Designing a Helical Binder for a SET Domain Surface

The site considered here poses a mixed chemical problem. Within a small area, the target offers acidic and basic side chains, patches of alanine, leucine and threonine, a few aromatic rings, and strand backbone that can still form hydrogen bonds. A binder has to cover the nonpolar patches without stranding the charges beside them. The target is a SET domain-containing protein from Gammaproteobacteria; SET domains are best known as protein lysine methyltransferases. The binder is a minibinder of 86 residues whose second and third helices face the target. The structures and the effects described below were all computed, not measured in a laboratory.

Target sequence: MLLVAHYVDRSPIEGLGLYCARDLRAGEPVYRYDWRFVMVMSDAEVRALPEPMRESVLRYSFRGRGEARLTGAMYYCADDSRYMNHADQPSTLWIAERNEYVAARDLPAGSELTCDYRDFCEPEDCEFELR

Starting binder sequence: SRLPEEQQELIEQLRELLAAPKVDRERFKAIVKQVAEKIKIFNKMLDRAEENGASAAEEAEFEEIMAKEREILRLIARAQQLLQQQ

Modelled complex:
Amino acid sequence: MLLVAHYVDRSPIEGLGLYCARDLRAGEPVYRYDWRFVMVMSDAEVRALPEPMRESVLRYSFRGRGEARLTGAMYYCADDSRYMNHADQPSTLWIAERNEYVAARDLPAGSELTCDYRDFCEPEDCEFELR
Amino acid sequence: SRLPEEQQELIEQLRELLAAPKVDRERFKAIVKQVAEKIKIFNKMLDRAEENGASAAEEAEFEEIMAKEREILRLIARAQQLLQQQ
Repeated sequence: MLLVAHYVDRSPIEGLGLYCARDLRAGEPVYRYDWRFVMVMSDAEVRALPEPMRESVLRYSFRGRGEARLTGAMYYCADDSRYMNHADQPSTLWIAERNEYVAARDLPAGSELTCDYRDFCEPEDCEFELR
Repeated sequence: SRLPEEQQELIEQLRELLAAPKVDRERFKAIVKQVAEKIKIFNKMLDRAEENGASAAEEAEFEEIMAKEREILRLIARAQQLLQQQ
């Protein structure tokens, strides 16, 4: 779930992107993973969705990393965090022990919020998740 | 089929895992492997039904299996979050 004032707009990276609506300080919490605000769906469940919703899930979900990936589960964020684009030098950094993304540096209002998709997907999954 | 009963056993094991003061990583891994096998079995059942059609009784069973899969995956996601915090 997003913890900061934000908006969605067109992105020079790809499609839509997520932007901070105020100045952020380095280390400030931006996003916290909360299982209540992430829809978890099986392959079977996604196959049964109407086409527009199935396309959205396939475009904006992630499959996770490690042992739990064996289930084939898809994770779909219930808020605007699903619009966060990938960057190799992202504006947010994952803090595993807090289940949070924090600002990587001071970010003026209007900065695009980006993350490293490798934090939550395996390399073989990144092509469709990066877009 | 026996899949709904087997899924219910996995749900109970996941609830036990989550009730402990700390989530046991080795037990978590073992449960996830069993869940992955059940998901493969169900996906094959769906593939056969897509090819051959399904009766109303089969469709009702598939809905039960999908509902239990969803609960299992939510419990796994919660357990994985707790493991990261430990």

In the starting design, helix 2 of the binder ran along target residues E67, L70, T71, A44 and R47, while helix 3 covered E45, S42, V40, W35, Y33 and N99. Each variant below changed two binder residues at once, so an outcome belongs to the pair unless another variant helps to separate them.

The first variant carried V32Y and F42S, both in helix 2. V32 had packed against target E67, and F42 against target A44. The pair was predicted to be severely damaging, and the starting design remained the best. The model reached no confident placement for this variant, so its contacts cannot be read. One plausible factor is that serine is too small and polar to replace phenylalanine beside an alanine.

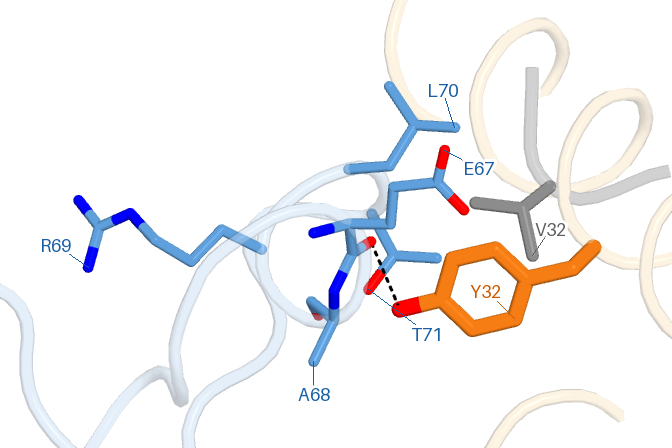
Binder mutation V32Y, with the old side chain in gray, the new one in orange and target residues E67, L70 and T71 among those in blue. In every panel, a dashed line is a polar contact in that particular model; the text goes by what most predictions agree on, which may be fewer bonds.

The second variant combined L73D and Q85S in helix 3. L73 had sat against target V40, S42, T71 and A73, and Q85 against target N99 near the helix end. This variant was computed to be highly unfavorable and was set aside. Again no reliable pose emerged. A likely contributor is the negative charge of aspartate, which is poorly suited to a largely nonpolar pocket.

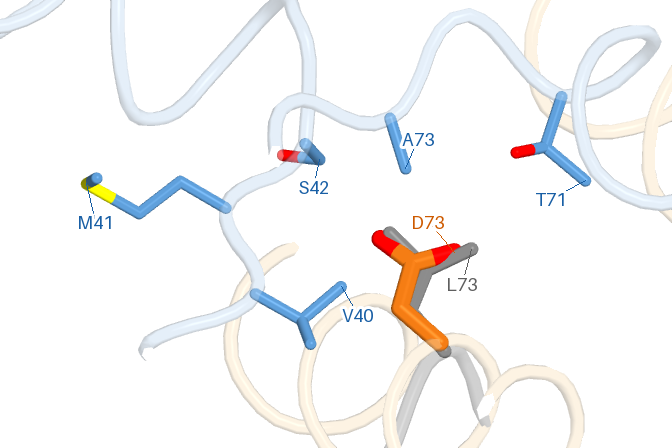
Binder mutation L73D beside target residues V40, S42, T71 and A73.

Next came R70H and A77F, also in helix 3. R70 had formed a salt bridge with target E45, while A77 had only grazed target Y33, V40 and Y75. The pair was predicted to be advantageous, and both mutations were carried forward. H70 hydrogen-bonded to E45 and to the backbone of V40, and F77 packed against Y33, V38, V40 and Y75. The broader set of contacts may explain the gain, but the two mutations cannot be separated here.

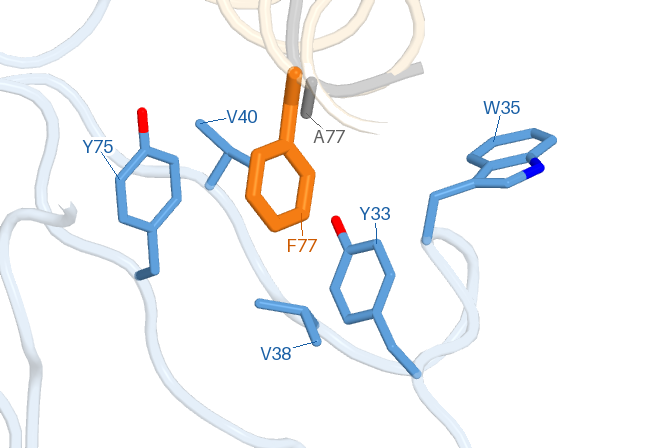
Binder mutation A77F near target residues Y33, V38, V40 and Y75.

The fourth variant joined L46F in helix 2 to R74Q in helix 3. L46 had packed against target A44, and R74 had made slight contact with target W35 and V40. Together they were predicted to bind more tightly than the best design so far, and both were kept. F46 reached R47 as well as A44, and Q74 settled against V40, where L73 also regained contact. Phenylalanine's larger nonpolar surface probably helped, though some contacts elsewhere were lost, including that of F28 with E67.

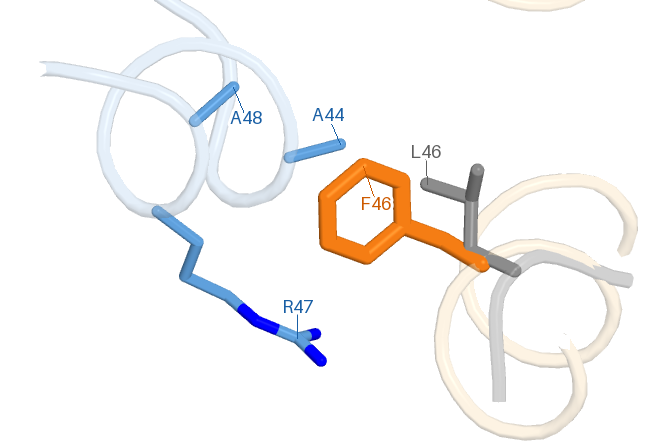
Binder mutation L46F beside target residues A44, R47 and A48.

The fifth variant paired F28W in helix 2 with F77A in helix 3, the second of these restoring the original alanine. F28 was only brushing target E67, whereas F77 packed against target W35, V38, V40 and Y75. The combination was computed to be favorable, and both mutations entered the best design so far. W28 now packed against E67, while A77 returned to light contact with Y33, V40 and Y75. Elsewhere, V32 reached L70, L73 reached M41, and the backbone of Q81 hydrogen-bonded to N99. Tryptophan's greater size may have helped, and the large ring at 77 was evidently not essential in this setting.

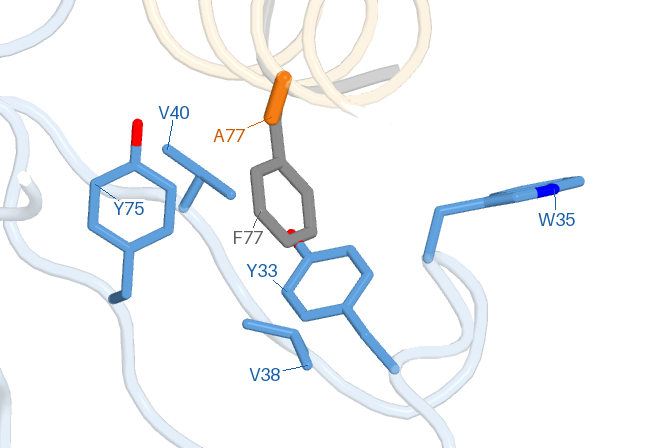
Binder mutation F77A near target residues W35, V38, V40 and Y75.

V35A and I76R were then tried together. V35 in helix 2 and I76 in helix 3 had each made only marginal contact with target T71. The variant was predicted to bind much more weakly, and neither mutation was retained. A35 lost steady contact with the target. R76 gained a hydrogen bond to Y75, but A36 no longer packed against L70, nor E69 against S42. A long charged side chain may have disturbed the surrounding fit, outweighing its new bond.

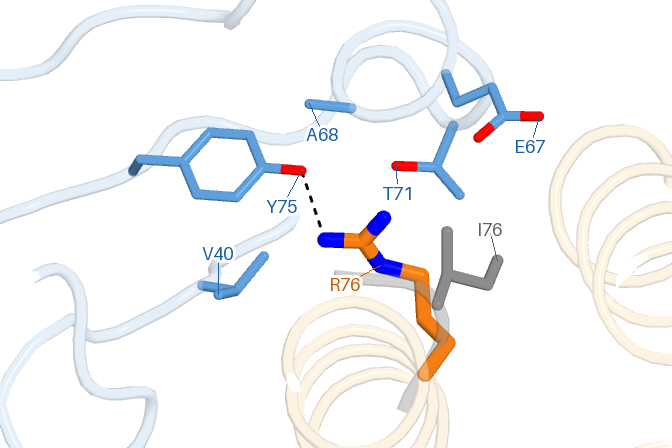
Binder mutation I76R with target residues T71 and Y75 nearby.

Another variant placed Q74T and I76F together in helix 3. By this stage Q74 packed against target V40 and hydrogen-bonded to the backbone of V38; I76 still lay lightly against T71. The result was computed to be strongly unfavorable, so the best design so far did not change. T74 shifted to W35 and lost both earlier contacts, while F76 packed against T71. Threonine's shorter side chain is a reasonable partial explanation, and W28, K29 and A36 lost contacts too.

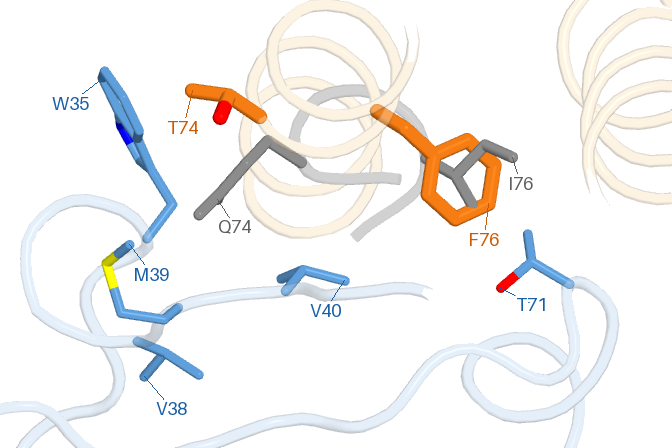
Binder mutations Q74T and I76F near target residues W35, V38, V40 and T71.

D47T and E50L tested the acidic end of helix 2. Both D47 and E50 had formed salt bridges with target R47. The pair was predicted to be tolerated, with essentially no change, and the best design so far stayed in place. T47 kept a hydrogen bond to R47, while L50 made only slight contact with it. This suggests that two salt bridges were not strictly required here, perhaps because one polar contact remained.

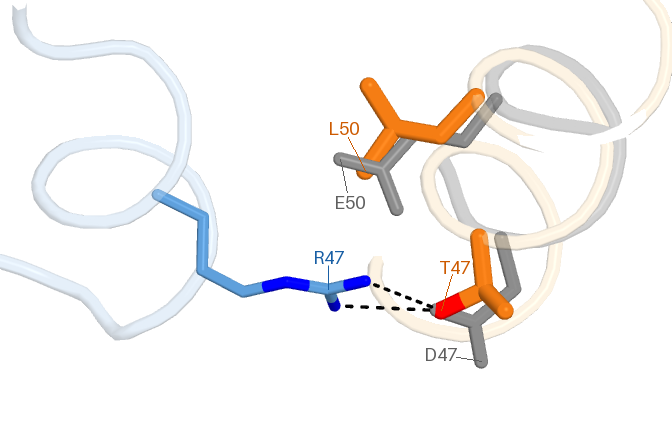
Binder mutations D47T and E50L facing target residue R47.

The ninth variant contained W28Y and R78F. W28 had packed against target E67, and R78 against target W35. It was predicted to be damaging, and both original residues stayed. Y28 made only light contact with E67 and A68, and F78 had no steady contact at all. V32 moved from L70 to E67, and the backbone hydrogen bond from Q81 to N99 disappeared. Tyrosine's smaller ring may account for part of the loss, but R78F may have contributed as well.

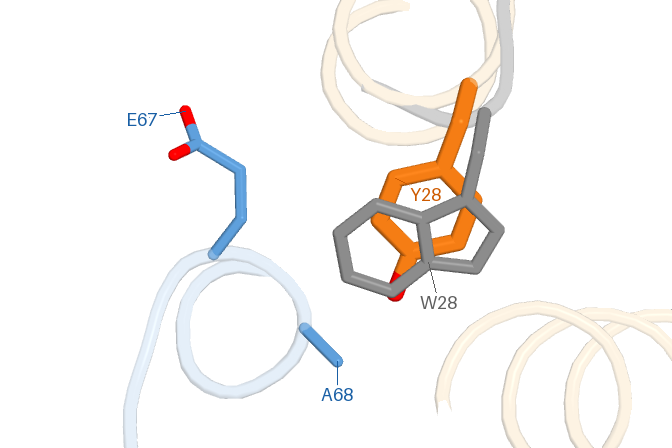
Binder mutation W28Y beside target residues E67 and A68.

E69Q and Q74R followed in helix 3. E69 had packed against target S42 and hydrogen-bonded to it; Q74 had contacted V40 and the backbone of V38. This variant was predicted to bind far more weakly than the best design so far and was dropped. Q69 preserved both contacts with S42. R74 instead moved to W35, giving up V38 and V40, while M66 lost A48 and L73 lost M41. The evidence leans toward Q74R as the main problem, since glutamine at 69 kept its role, but it does not prove it.

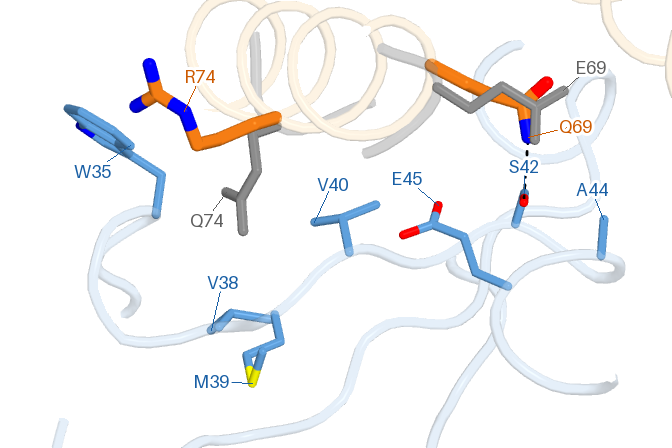
Binder mutations Q74R and E69Q near target residues W35, V38, V40 and S42.

In helix 2, A36Q was combined with N43L. A36 had packed against target L70, and N43 had lightly touched target D43 and A44. The outcome was predicted to be neutral, so the pair was tolerated but not adopted. Q36 kept its packing and added a hydrogen bond to the backbone of L70; L43 grazed A44 and R47. Other contacts were gained, including a salt bridge from R25 to E67, and others lost, including I39 with T71 and M66 with A44. These may roughly have offset one another.

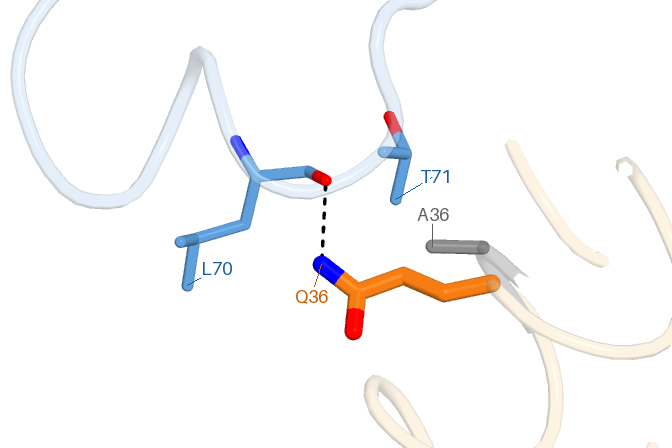
Binder mutation A36Q beside target residues L70 and T71.

The twelfth variant brought together K29R and F46Q. K29 had packed against target E67, and F46 against target A44, R47 and A48. The pair was computed to be unfavorable, and the best design so far was unchanged. R29 kept its packing and added a salt bridge with E67, while Q46 hydrogen-bonded to R47 but lost A48. L73 also lost M41. A polar amide is probably a poorer partner than an aromatic ring for the two alanines.

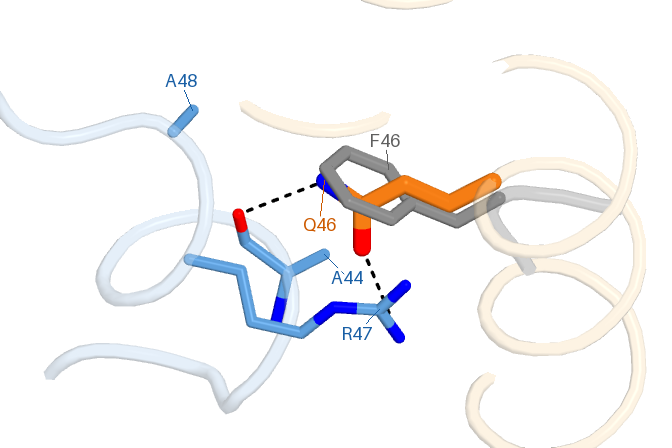
Binder mutation F46Q beside target residues A44, R47 and A48.

V35I and H70K were examined next. V35 had lightly touched target T71, and H70 had packed against E45 while hydrogen-bonding to it and to the backbone of V40. This variant was predicted to bind more weakly and was not kept. I35 behaved much like valine. K70 retained the bond to V40 and the packing, and formed a salt bridge with E45. The local contacts therefore do not explain the decline, although V32 lost L70 and M66 lost both A44 and A48.

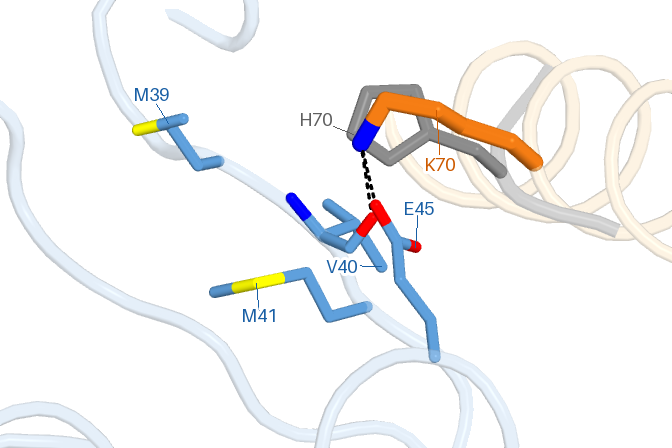
Binder mutation H70K near target residues V40 and E45.

L73F and I76T changed two neighboring parts of helix 3. L73 had packed against target V40, M41, S42, T71 and A73, and I76 had made slight contact with T71. Together they were predicted to be damaging, leaving the best design so far as it was. F73 held all its contacts except T71, and T76 had no steady partner. M66 lost A44 and E69 lost its packing against S42. The bulkier ring may have fitted less well than leucine.

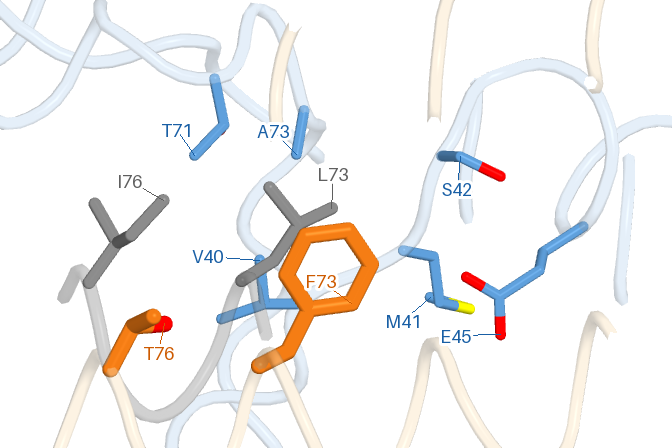
Binder mutations L73F and I76T near target residues V40, M41, S42, T71 and A73.

A36L and R78P affected both binding helices. A36 had packed against target L70, and R78 against target W35. The variant was computed to be highly unfavorable and was rejected. L36, though larger, only skimmed L70 and T71, while P78 still packed against W35. Proline commonly disrupts helices, which offers a likely reason, but the share due to A36L remains unknown.

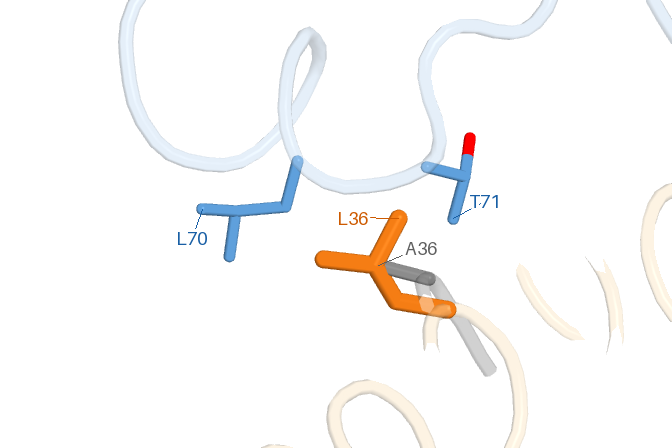
Binder mutation A36L beside target residues L70 and T71.

W28F and E50L were both in helix 2. W28 had packed against target E67, and E50 had formed a salt bridge with target R47. The pair was predicted to bind more weakly, and tryptophan and glutamate were retained. F28 lightly touched A68 and lost E67; L50 only grazed R47. Because E50L had been tolerated alongside D47T, the loss points toward W28F, whose smaller ring covers less surface.

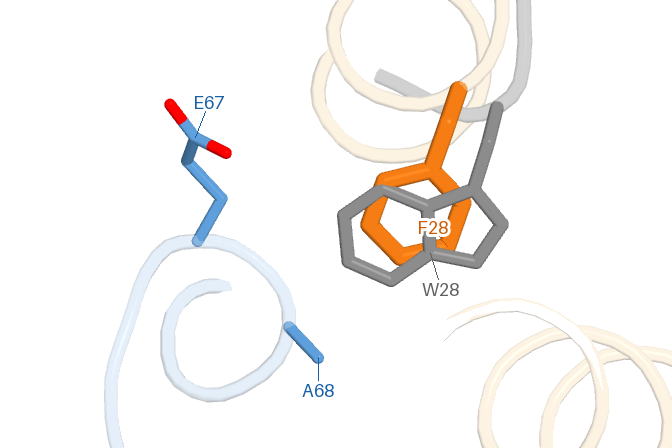
Binder mutation W28F beside target residues E67 and A68.

The seventeenth variant joined V32M to H70L. V32 had packed against target L70, and H70 had served E45 and the backbone of V40. It was predicted to be damaging, so neither mutation was carried forward. M32 kept L70 and added T71. L70 of the binder packed against target M41 and E45, and its backbone hydrogen-bonded to E45, but the side-chain hydrogen bonds were gone. A nonpolar side chain is probably less suitable beside that acid; losses at A36, I39 and M66 may also have mattered.

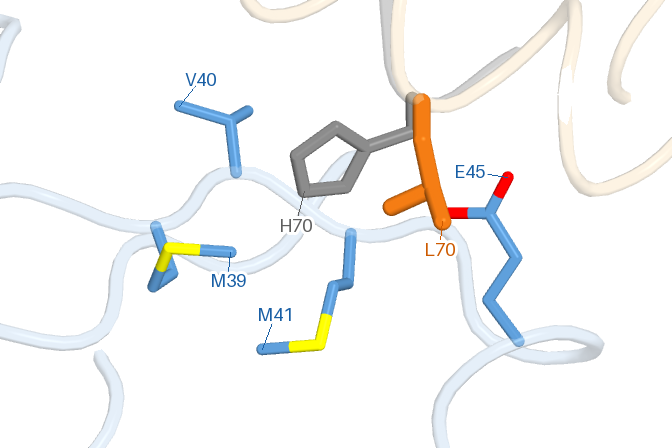
Binder mutation H70L near target residues V40, M41 and E45.

That was the last variant. The overall best was the design reached at the fifth, which differed from the start by F28W, L46F, R70H and R74Q. It was predicted to be far better than the starting design, with a confidently modelled interface.

Final binder sequence: SRLPEEQQELIEQLRELLAAPKVDRERWKAIVKQVAEKIKIFNKMFDRAEENGASAAEEAEFEEIMAKEHEILQLIARAQQLLQQQ

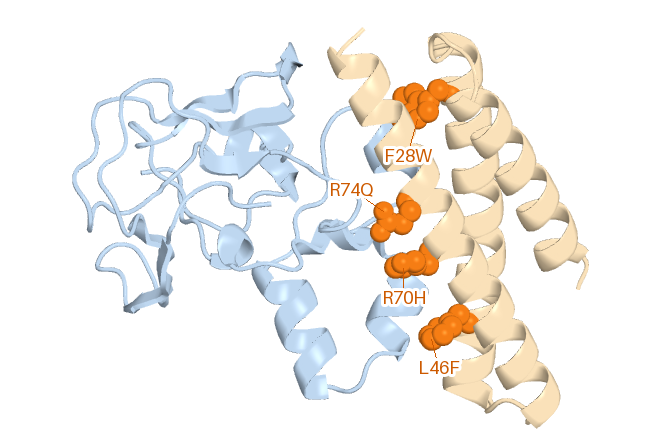
The whole final complex, with the target in pale blue, the binder in pale orange and the side chains that differ from the start shown as orange spheres.

Taken together, the predictions favor a binder that matches each part of this surface separately. Along helix 2, they favor a large aromatic at 28, where tryptophan packs against target E67 and both smaller rings accompanied losses. They favor phenylalanine at 46, over A44, R47 and A48, and small or modest nonpolar residues at 32 and 36 near L70, although glutamine at 36 was tolerated. Acidic residues at 47 and 50 suit R47, but the pair could be replaced without a predicted penalty.

Along helix 3, the predictions favor histidine at 70, which serves E45 and the backbone of V40, and leucine at 73, which fills the space between V40, M41, S42, T71 and A73. Glutamine at 74 is favored for reaching V38 and V40; arginine and threonine there turned toward W35. Isoleucine at 76 is best left alone, since arginine, phenylalanine and threonine all appeared in weaker variants, though never by themselves.

What to avoid follows from the same pattern: a charge in the pocket of L73, polar replacements for the aromatic at 46, smaller rings at 28, and proline within helix 3. A new hydrogen bond or salt bridge did not guarantee a better prediction when packing elsewhere was lost. Because the mutations came in pairs, most of these lessons are well-supported suspicions rather than isolated effects.